Q: The target is a DNA-binding Lrp family transcriptional regulator from Pseudomonadota: MQAIFVQFKCRPGRAYAVADALVEGVEEISEVYSTSGQYDLLAKFYLAPDRDIGHFVTERLQTLDGVSDTFTTVAFKAFGRG

The starting antibody Fv, numbered sequentially along each chain, is: VH: QVQLVQSGAEVKKPGASVKVSCKASGYTFIRHIMHWVRQAPGQGLEWIGKIYPKFGTAHFNQKFEDRATLTVDRSTSTVYMELSSLRSEDTAVYYCAKSLYGSMEYWGQGTTVTVSS VL: DIQMTQSPSSLSASVGDRVTITCRTSGNIEKDLAWYQQKPGKAPKLLIYNADNLEDAVPSRFSGSGSGTDYTLTISSLQPEDFATYYCQHYYGITQTFGGGTKVEIK

Predicted structure:
């Protein structure tokens, strides 16, 4: 399994609805947090090693109602507990 | 089909704690948020909190934040609600309810908790 | 927190009447609103979600409408089995709030 981290920018007032939609609609999710700063949510996903990350993000995440932008970080090596 | 089966009625004294269970079946348990709602005799519905079974984390109505605990046993598809420092005004029927994107699609049968001296 | 005002608190109507129940919120909830029916001694039953979507197996005489801060549940032709208490509920944000309820009595 490979890990990716996705930050979500949400329309005002929609962040918690998006978080709940992620949990209920996206089985690959392992963690989600509300965040301060430029983005409103940070989520971690585990994907199969051969999974098309770009397709997953565009088709499963960016299509959620209330999401205005995403930023994906692909994780290579874990140096701690995963 | 979807089924939420709650534990039986409880009678407690003031100051005690109660733990109510809600066993789920008929859906992918870890994918759906579980709510807890209570209803005092002759009163309306009052939201206690919700738990994310996948994560084991919970959010609460501020009124209950100091006294309520939600936990999950994923191996038995069961959620638990514990309410401590009970008072007579905690006498109510307690429901679990399965979320559908914020609404409460399926409800348990309810558990009567009576707090009396 | 968003406040909810449900009205009326009770009403009496005859079989066949059109019944409307309203729910007002202190701020825009973007149609994040559900309606429930509860009969005495029973758990609530979901009727309407997202303000205007009918839950599966709910009779078509029930409908929801509204946007922003004003929402309505309508029963187009009241039936004897519709004697119940009705609640609105918002799910905008992290917390959930129920309206005070409307008891519908059949004359």
């Amino acid at each position: 399994m490979q890990a990716i981290f996705v930050q979500f920018k949400c329309r005002p007032g929609r962040a918690y609805a998006v978080a709940d939609a992620l949990v209920e609609g996206v089985e690959e999710i392992s963690e989600v947090y509300s965040t301060s700063g430029q983005y409103d949510l940070l989520a971690k996903f585990y994907l199969a090693p051969d999974r098309d990350i770009g397709h997953f993000v565009t088709e499963r995440l960016q299509t959620l109602d209330g999401v205005s932008d995403t930023f994906t970080t692909v994780a290579f090596k874990a140096f701690g507990r995963g | 089909q979807v089924q939420l089966v709650q534990s039986g009625a409880e009678v407690k004294k003031p100051g005690a704690s109660v733990k109510v269970s809600c066993k789920a079946s008929g859906y992918t348990f870890i994918r759906h948020i579980m709510h807890w709602v209570r209803q005092a005799p002759g009163q309306g519905l009052e939201w206690i909190g919700k738990i994310y079974p996948k994560f084991g984390t919970a959010h609460f109505n501020q009124k209950f934040e100091d006294r309520a605990t939600l936990t999950v046993d994923r191996s038995t598809s069961t959620v638990y609600m514990e309410l401590s420092s009970l008072r007579s005004e905690d006498t109510a029927v307690y429901y679990c309810a399965k979320s559908l994107y914020g609404s409460m699609e399926y409800w348990g049968q309810g558990t009567t908790v009576t707090v009396s001296s | 927190d968003i406040q909810m005002t449900q009205s009326p608190s009770s009403l009496s109507a005859s079989v066949g009447d059109r019944v409307t129940i309203t729910c007002r919120t202190s701020g825009n909830i973007e149609k994040d609103l559900a309606w429930y029916q509860q009969k005495p001694g029973k758990a609530p039953k979901l009727l309407i979600y997202n303000a205007d979507n009918l839950e599966d197996a709910v009779p078509s005489r029930f409908s929801g409408s509204g946007s922003g801060t004003d929402y309505t549940l309508t029963i187009s032709s009241l039936q004897p089995e519709d004697f119940a208490t009705y609640y609105c509920q918002h799910y905008y944000g992290i917390t959930q709030t129920f309206g005070g309820g409307t008891k519908v009595e059949i004359k």

A: Every structure and binding outcome here is predicted rather than measured.

Q: Take heavy F55V, S99F and L100M with light G93D. Heavy F55 rests against target V23, S30 and V32, and heavy S99 hydrogen-bonds to target E24. Heavy L100 and light G93 only graze target E24 and Y16, respectively. Is this mutant expected to bind worse?

A: Yes, far worse, with no reliable binding pose predicted. Shrinking an aromatic contact and replacing a small hydrogen-bonding residue with a bulky ring could both hurt, but their effects can't be separated.

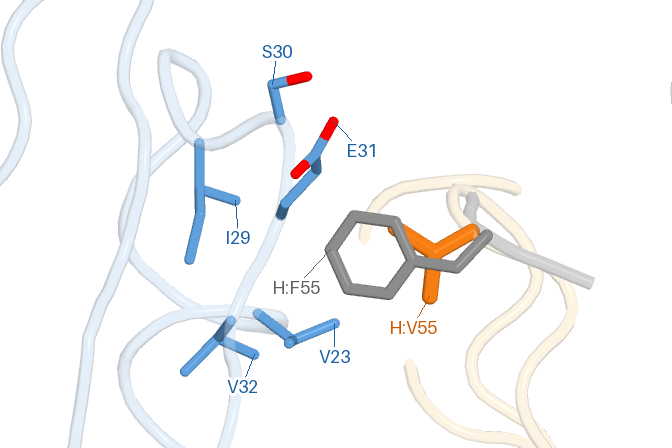
Heavy F55V near target V23, S30 and V32, with the old side chain gray, the new one orange and target residues blue. Each close-up shows one of several predicted models, with close polar atoms joined by dashes; only those that persist from model to model count as bonds in the text.

Q: Suppose someone swaps in heavy F55Y and Y101G. Heavy F55 covers the patch around target V23, while heavy Y101 leans on target E24 and hydrogen-bonds to it through its own backbone. Would that be an upgrade?

A: No, a large predicted downgrade, and the antibody's placement becomes uncertain. Glycine may make the loop too flexible, or the added hydroxyl may fit the patch poorly.

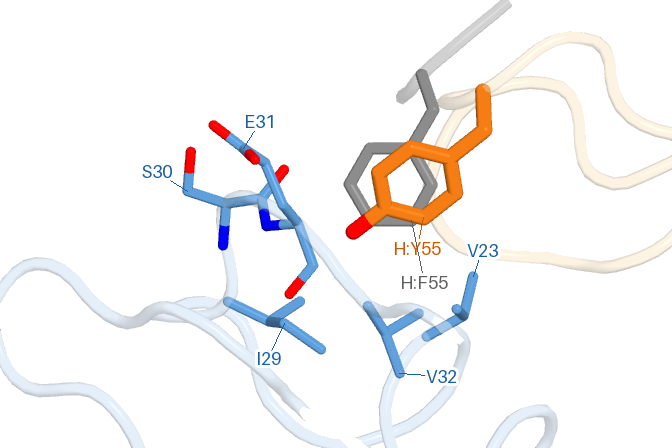
Heavy F55Y beside target V23, S30 and V32.

Q: Could heavy Y52F, F55N and Y101L with light D32G give a tighter hold? Besides those contacts of heavy F55 and Y101, this involves heavy Y52, which hydrogen-bonds to target D20 and touches V23, and light D32, which forms a salt bridge with target R14.

A: No, the modelled hold is much looser, without a dependable pose. The new side chains can make neither that hydrogen bond nor that salt bridge, which may contribute.

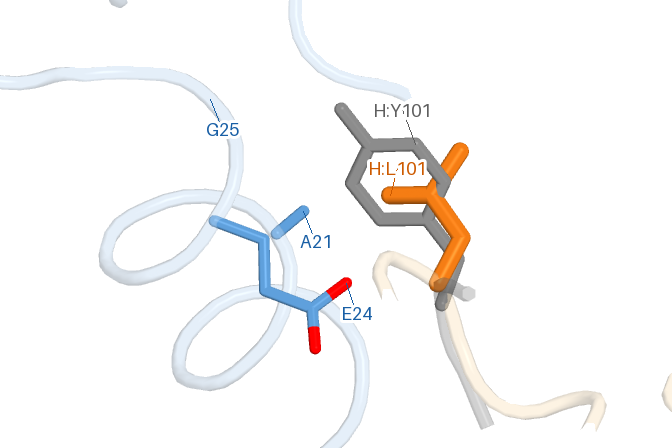
Heavy Y101L, laid onto the earlier design's pose, near target A21, E24 and G25.

Q: Heavy I33 nestles against target D20 and E24, its backbone hydrogen-bonding to the latter, and light Y92 lies against target G13 and R14. Is heavy I33Y with light Y92I going to bind worse?

A: Yes, far worse in the prediction, which settles on no clear complex. Tyrosine may be too large for heavy position 33, though losing the light-chain ring could also matter.

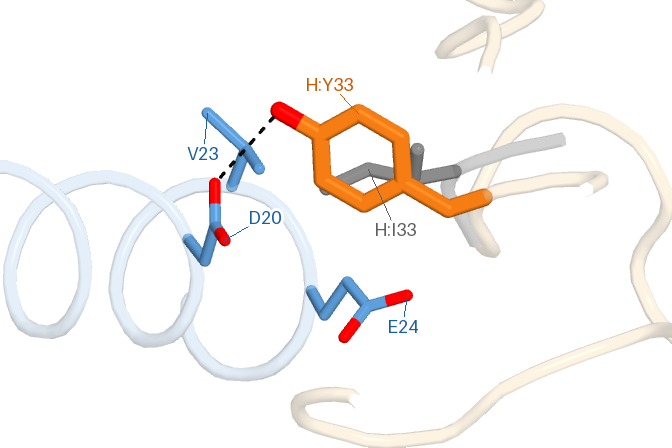
Heavy I33Y with target D20, V23 and E24.

Q: Would heavy I33N alone, at that same spot against target D20 and E24, be an upgrade?

A: No, a computed downgrade. Asparagine keeps the backbone hydrogen bond and the contact with target E24, but no longer lies against target D20. Isoleucine's nonpolar bulk probably fills this space better.

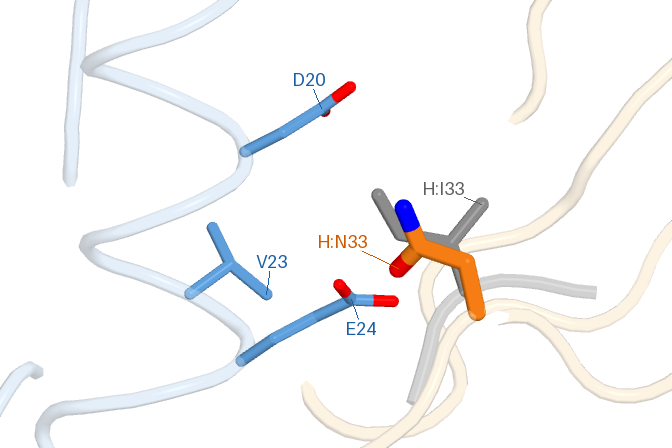
Heavy I33N with target D20, V23 and E24.

Q: Could heavy I33V, F55E and Y101F with light G93A tighten the hold? The original heavy residues meet target D20, E24 and the V23 patch, while light G93 just brushes target Y16.

A: No, a much looser hold is predicted, with no trustworthy pose. Putting a charge against target V23 is one plausible cost, but any of these mutations could contribute.

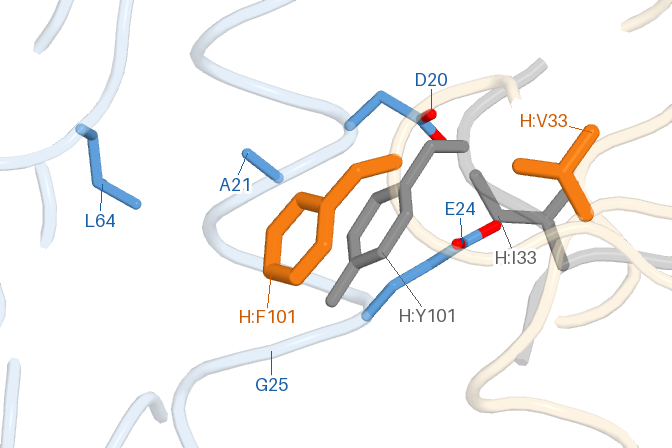
Heavy Y101F and I33V near target D20, A21, E24 and G25.

Q: Heavy L100 hardly reaches target E24, whereas heavy Y101 presses on it and makes a backbone hydrogen bond. Is the heavy L100I and Y101W mutant going to bind worse?

A: No, it is predicted to bind about equally. Tryptophan keeps the backbone bond and rests on target A21 and G25 instead, apparently an even trade. The starting design remains the current lead.

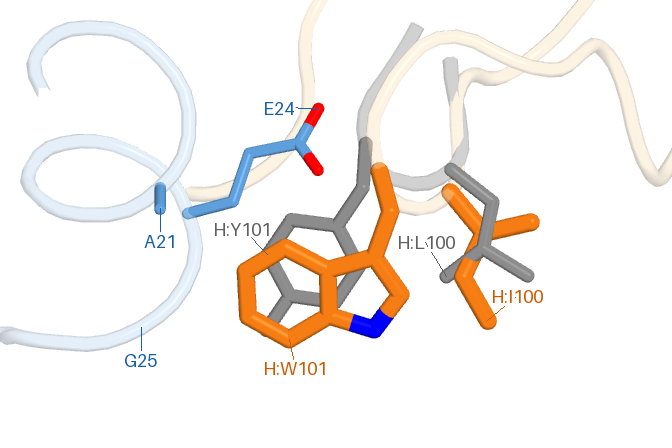
Heavy Y101W and L100I beside target A21, E24 and G25.

Q: Suppose heavy K54V and L100K come with light D32E and I94L. Heavy K54 hydrogen-bonds to the backbone of target E27 and I29, and heavy L100 skims target E24. Light D32 pairs with target R14, and light I94 sits against target Y16. Is that an upgrade?

A: No, a steep predicted downgrade, leaving the pose unresolved. Valine cannot replace lysine's side-chain hydrogen bonds, and even the conservative light-chain mutations alter reach and shape, so the cause is unclear.

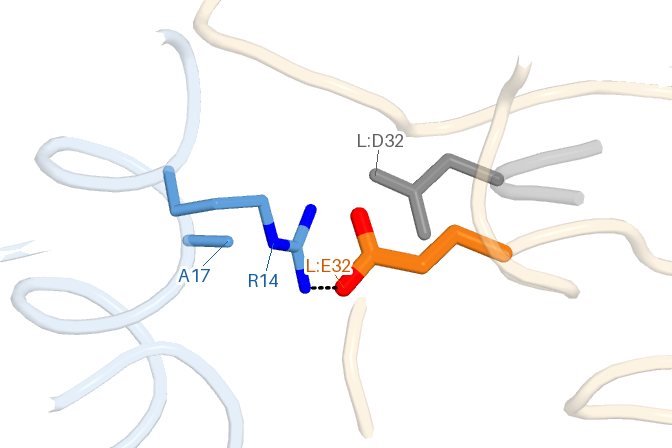
Light D32E near target R14 and A17.

Q: Could heavy I33V by itself, where isoleucine meets target D20 and E24, give a tighter hold?

A: No, the computed hold is far looser, and no convincing pose emerges. Valine is only one carbon smaller, so alongside the asparagine result this suggests that the site depends on isoleucine's particular shape.

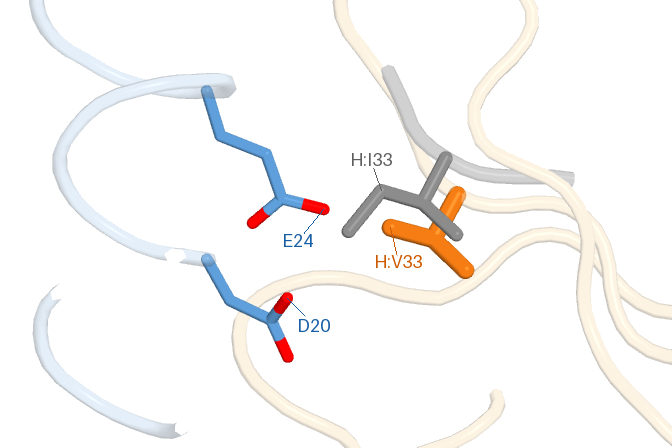
Heavy I33V beside target D20 and E24.

Q: Heavy Y52 lies against target D20 and V23 and hydrogen-bonds to the aspartate. Is heavy Y52S going to bind worse?

A: Yes, far worse by prediction, with no well-defined complex. Serine has a hydroxyl too, but is probably too short to reach target D20 or cover V23.

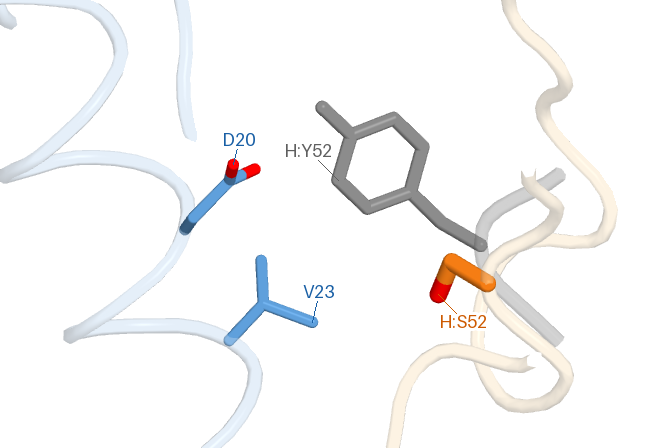
Heavy Y52S with target D20 and V23.

Q: Suppose someone combines heavy H32K and T57V with light Y92F and Q96Y. Heavy H32 grazes target E24, light Y92 contacts target G13 and R14, and the other two make no consistent contact. Would that be an upgrade?

A: Yes, a predicted upgrade, and this becomes the current lead. Light Y96 hydrogen-bonds to target D20, and light F92 keeps the contact with target G13. Heavy K32 still only grazes target E24, and heavy V57 has no steady partner. Elsewhere, heavy R31 gains a hydrogen bond to the backbone of target G25, while heavy F55 loses target V32. The new hydrogen bonds may explain the gain, but no single mutation can take the credit.

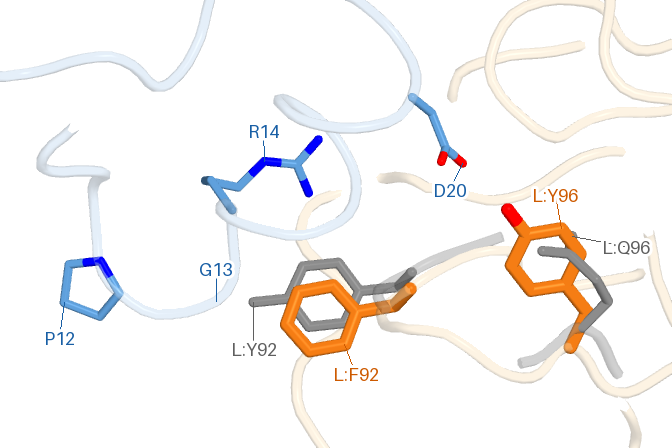
Light Y92F and Q96Y near target G13, R14 and D20.

Q: In that lead, light G93 scarcely meets target Y16. Could light G93R give a tighter hold?

A: No, a looser one is expected. Arginine makes just as little contact with target Y16, so the contacts don't explain the loss. The loop may prefer glycine's backbone freedom.

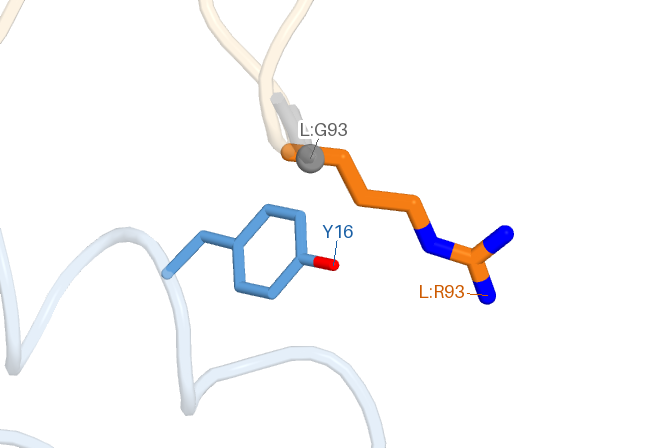
Light G93R beside target Y16.

Q: Consider heavy K32H, I33V, Y52N and F55D. Heavy K32 brushes target E24, heavy I33 contacts target D20 and E24, heavy Y52 bonds to target D20, and heavy F55 covers target V23 and S30. Will this mutant bind worse?

A: Yes, the prediction is far worse and offers no reliable placement. Heavy I33V is already damaging alone in the starting design, and replacing two aromatic rings with small polar groups probably strips away more packing.

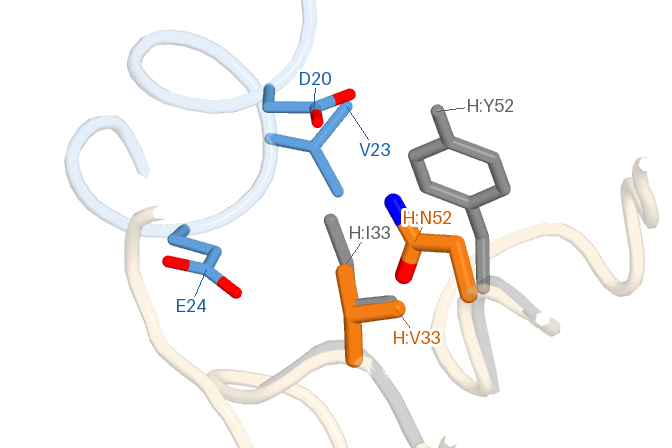
Heavy I33V and Y52N, laid onto the earlier design's pose, near target D20, V23 and E24.

Q: Light E30 only skims target P12 and R14 in the current lead. Would swapping in light E30W be an upgrade?

A: No, more of a wash in the prediction, so it isn't kept. Tryptophan settles against target P12 and G13, but light Y96 loses its hydrogen bond to target D20. The two changes may cancel.

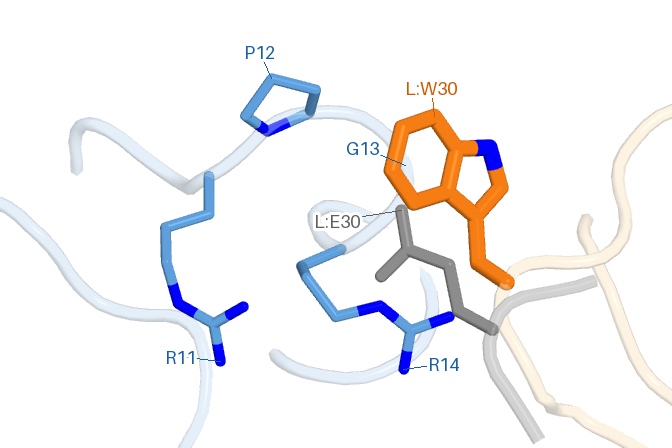
Light E30W near target P12, G13 and R14.

Q: Heavy Y52 still hydrogen-bonds to target D20 and touches V23. Could heavy Y52F alone tighten the hold?

A: No, the modelled hold is much looser. The ring sits against target D20 and V23, but the hydrogen bond is gone. Heavy R31 also loses its bond to the backbone of target E24, and heavy K54 its packing against target I29. Together with the serine result, this suggests that the position needs both ring and hydroxyl.

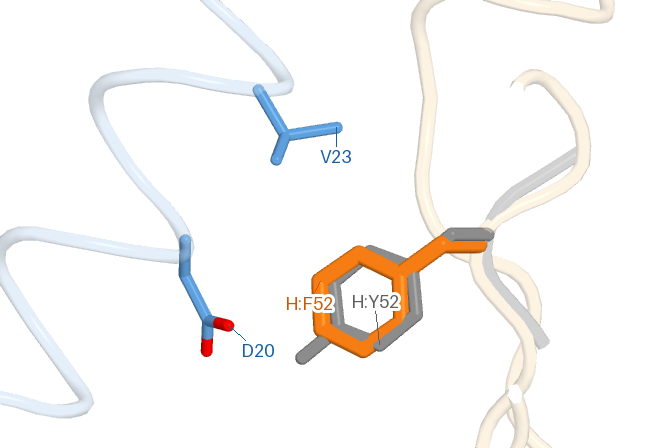
Heavy Y52F with target D20 and V23.

Q: In the current lead, heavy Y101 makes only glancing contact with target E24, as light E30 does with target P12 and R14. Is heavy Y101E with light E30D going to bind worse?

A: No, it is predicted to bind better, and both mutations join the current lead. Light D30 lies against target R14 and forms a salt bridge with it. Heavy E101 stays marginal, and heavy K54 stops packing against target I29. The shorter acid may position its charge better for the arginine, though its effect isn't isolated.

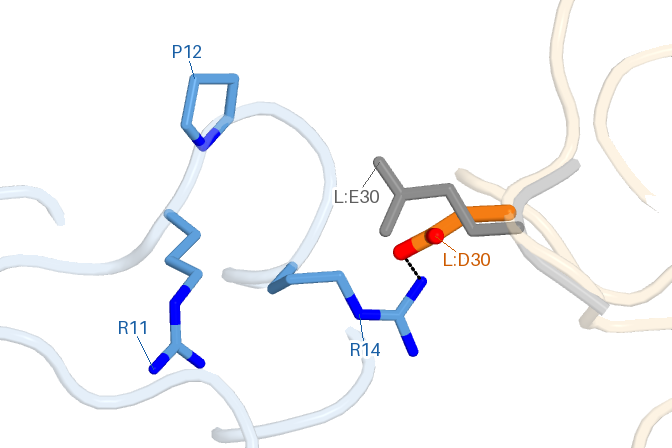
Light E30D near target R11, P12 and R14.

Q: Suppose someone adds heavy S99N, where serine hydrogen-bonds to target E24. Would that be an upgrade?

A: Yes, a computed upgrade, and it becomes the current lead. Asparagine keeps a hydrogen bond to target E24 and also presses against it. The slightly larger polar side chain probably fills space that serine leaves empty.

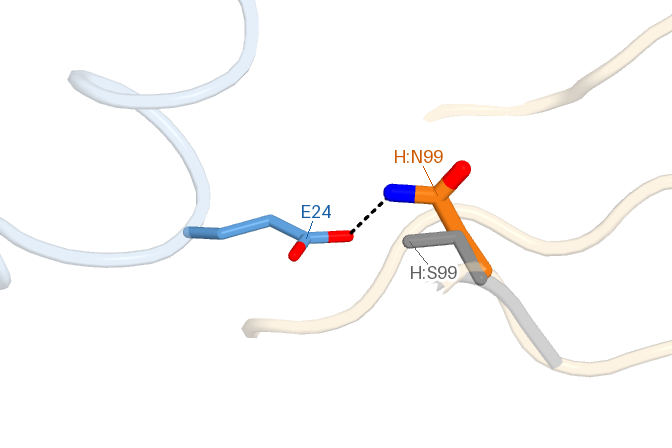
Heavy S99N beside target E24.

Q: Heavy F55 now covers target V23, I29 and S30, and light I94 rests on target Y16. Could heavy F55R with light I94T give a tighter hold?

A: No, a far looser hold is predicted, with no credible pose. Both mutations put polar groups where nonpolar side chains make contact, and either or both could be responsible.

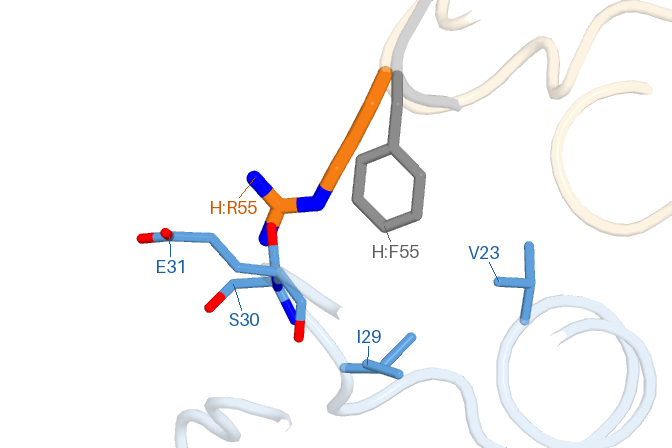
Heavy F55R, laid onto the earlier design's pose, near target V23, I29 and S30.

Q: Which design comes out best overall?

A: The one carrying heavy H32K, T57V, S99N and Y101E with light E30D, Y92F and Q96Y. It is predicted to bind far better than the start, with a confidently modelled interface: VH: QVQLVQSGAEVKKPGASVKVSCKASGYTFIRKIMHWVRQAPGQGLEWIGKIYPKFGVAHFNQKFEDRATLTVDRSTSTVYMELSSLRSEDTAVYYCAKNLEGSMEYWGQGTTVTVSS VL: DIQMTQSPSSLSASVGDRVTITCRTSGNIDKDLAWYQQKPGKAPKLLIYNADNLEDAVPSRFSGSGSGTDYTLTISSLQPEDFATYYCQHYFGITYTFGGGTKVEIK

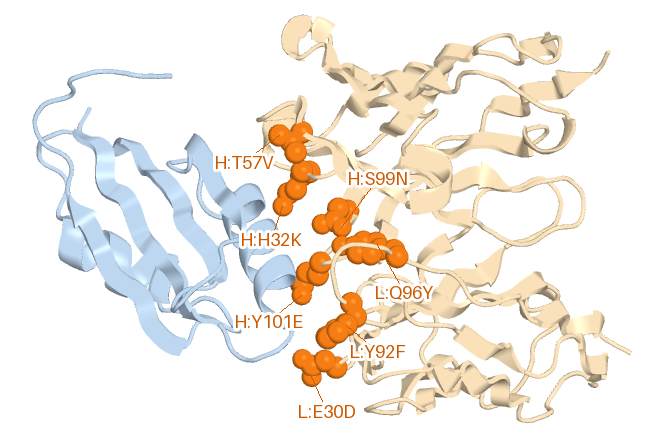
The whole final complex, with the target pale blue, the binder pale orange and side chains that differ from the start as orange spheres.

Q: What does this target want from a binder?

A: The predictions favor closely fitted partners for target D20 and E24. In the final design, heavy K50 and K32 form salt bridges with them, respectively, while heavy Y52 and N99 supply hydrogen bonds and heavy I33 packs against both. Single mutations give the clearest support to isoleucine at heavy 33, tyrosine at heavy 52 and asparagine at heavy 99.

Around that center, the long hydrogen-bond donors heavy R31 and K54 reach the target's backbone, and the short acids light D30 and D32 pair with target R14. Nonpolar side chains complete the interface: heavy F55 on target V23, I29 and S30, light F92 on target G13, and light I94 on target Y16.

The predictions argue against trimming heavy I33 or making it polar, removing the ring or hydroxyl of heavy Y52, and putting arginine at light 93. Every mutant that replaces heavy F55 also fares badly, though always alongside other mutations, so phenylalanine is the safer choice there. Heavy 101 and light 30 appear to leave more room for variation.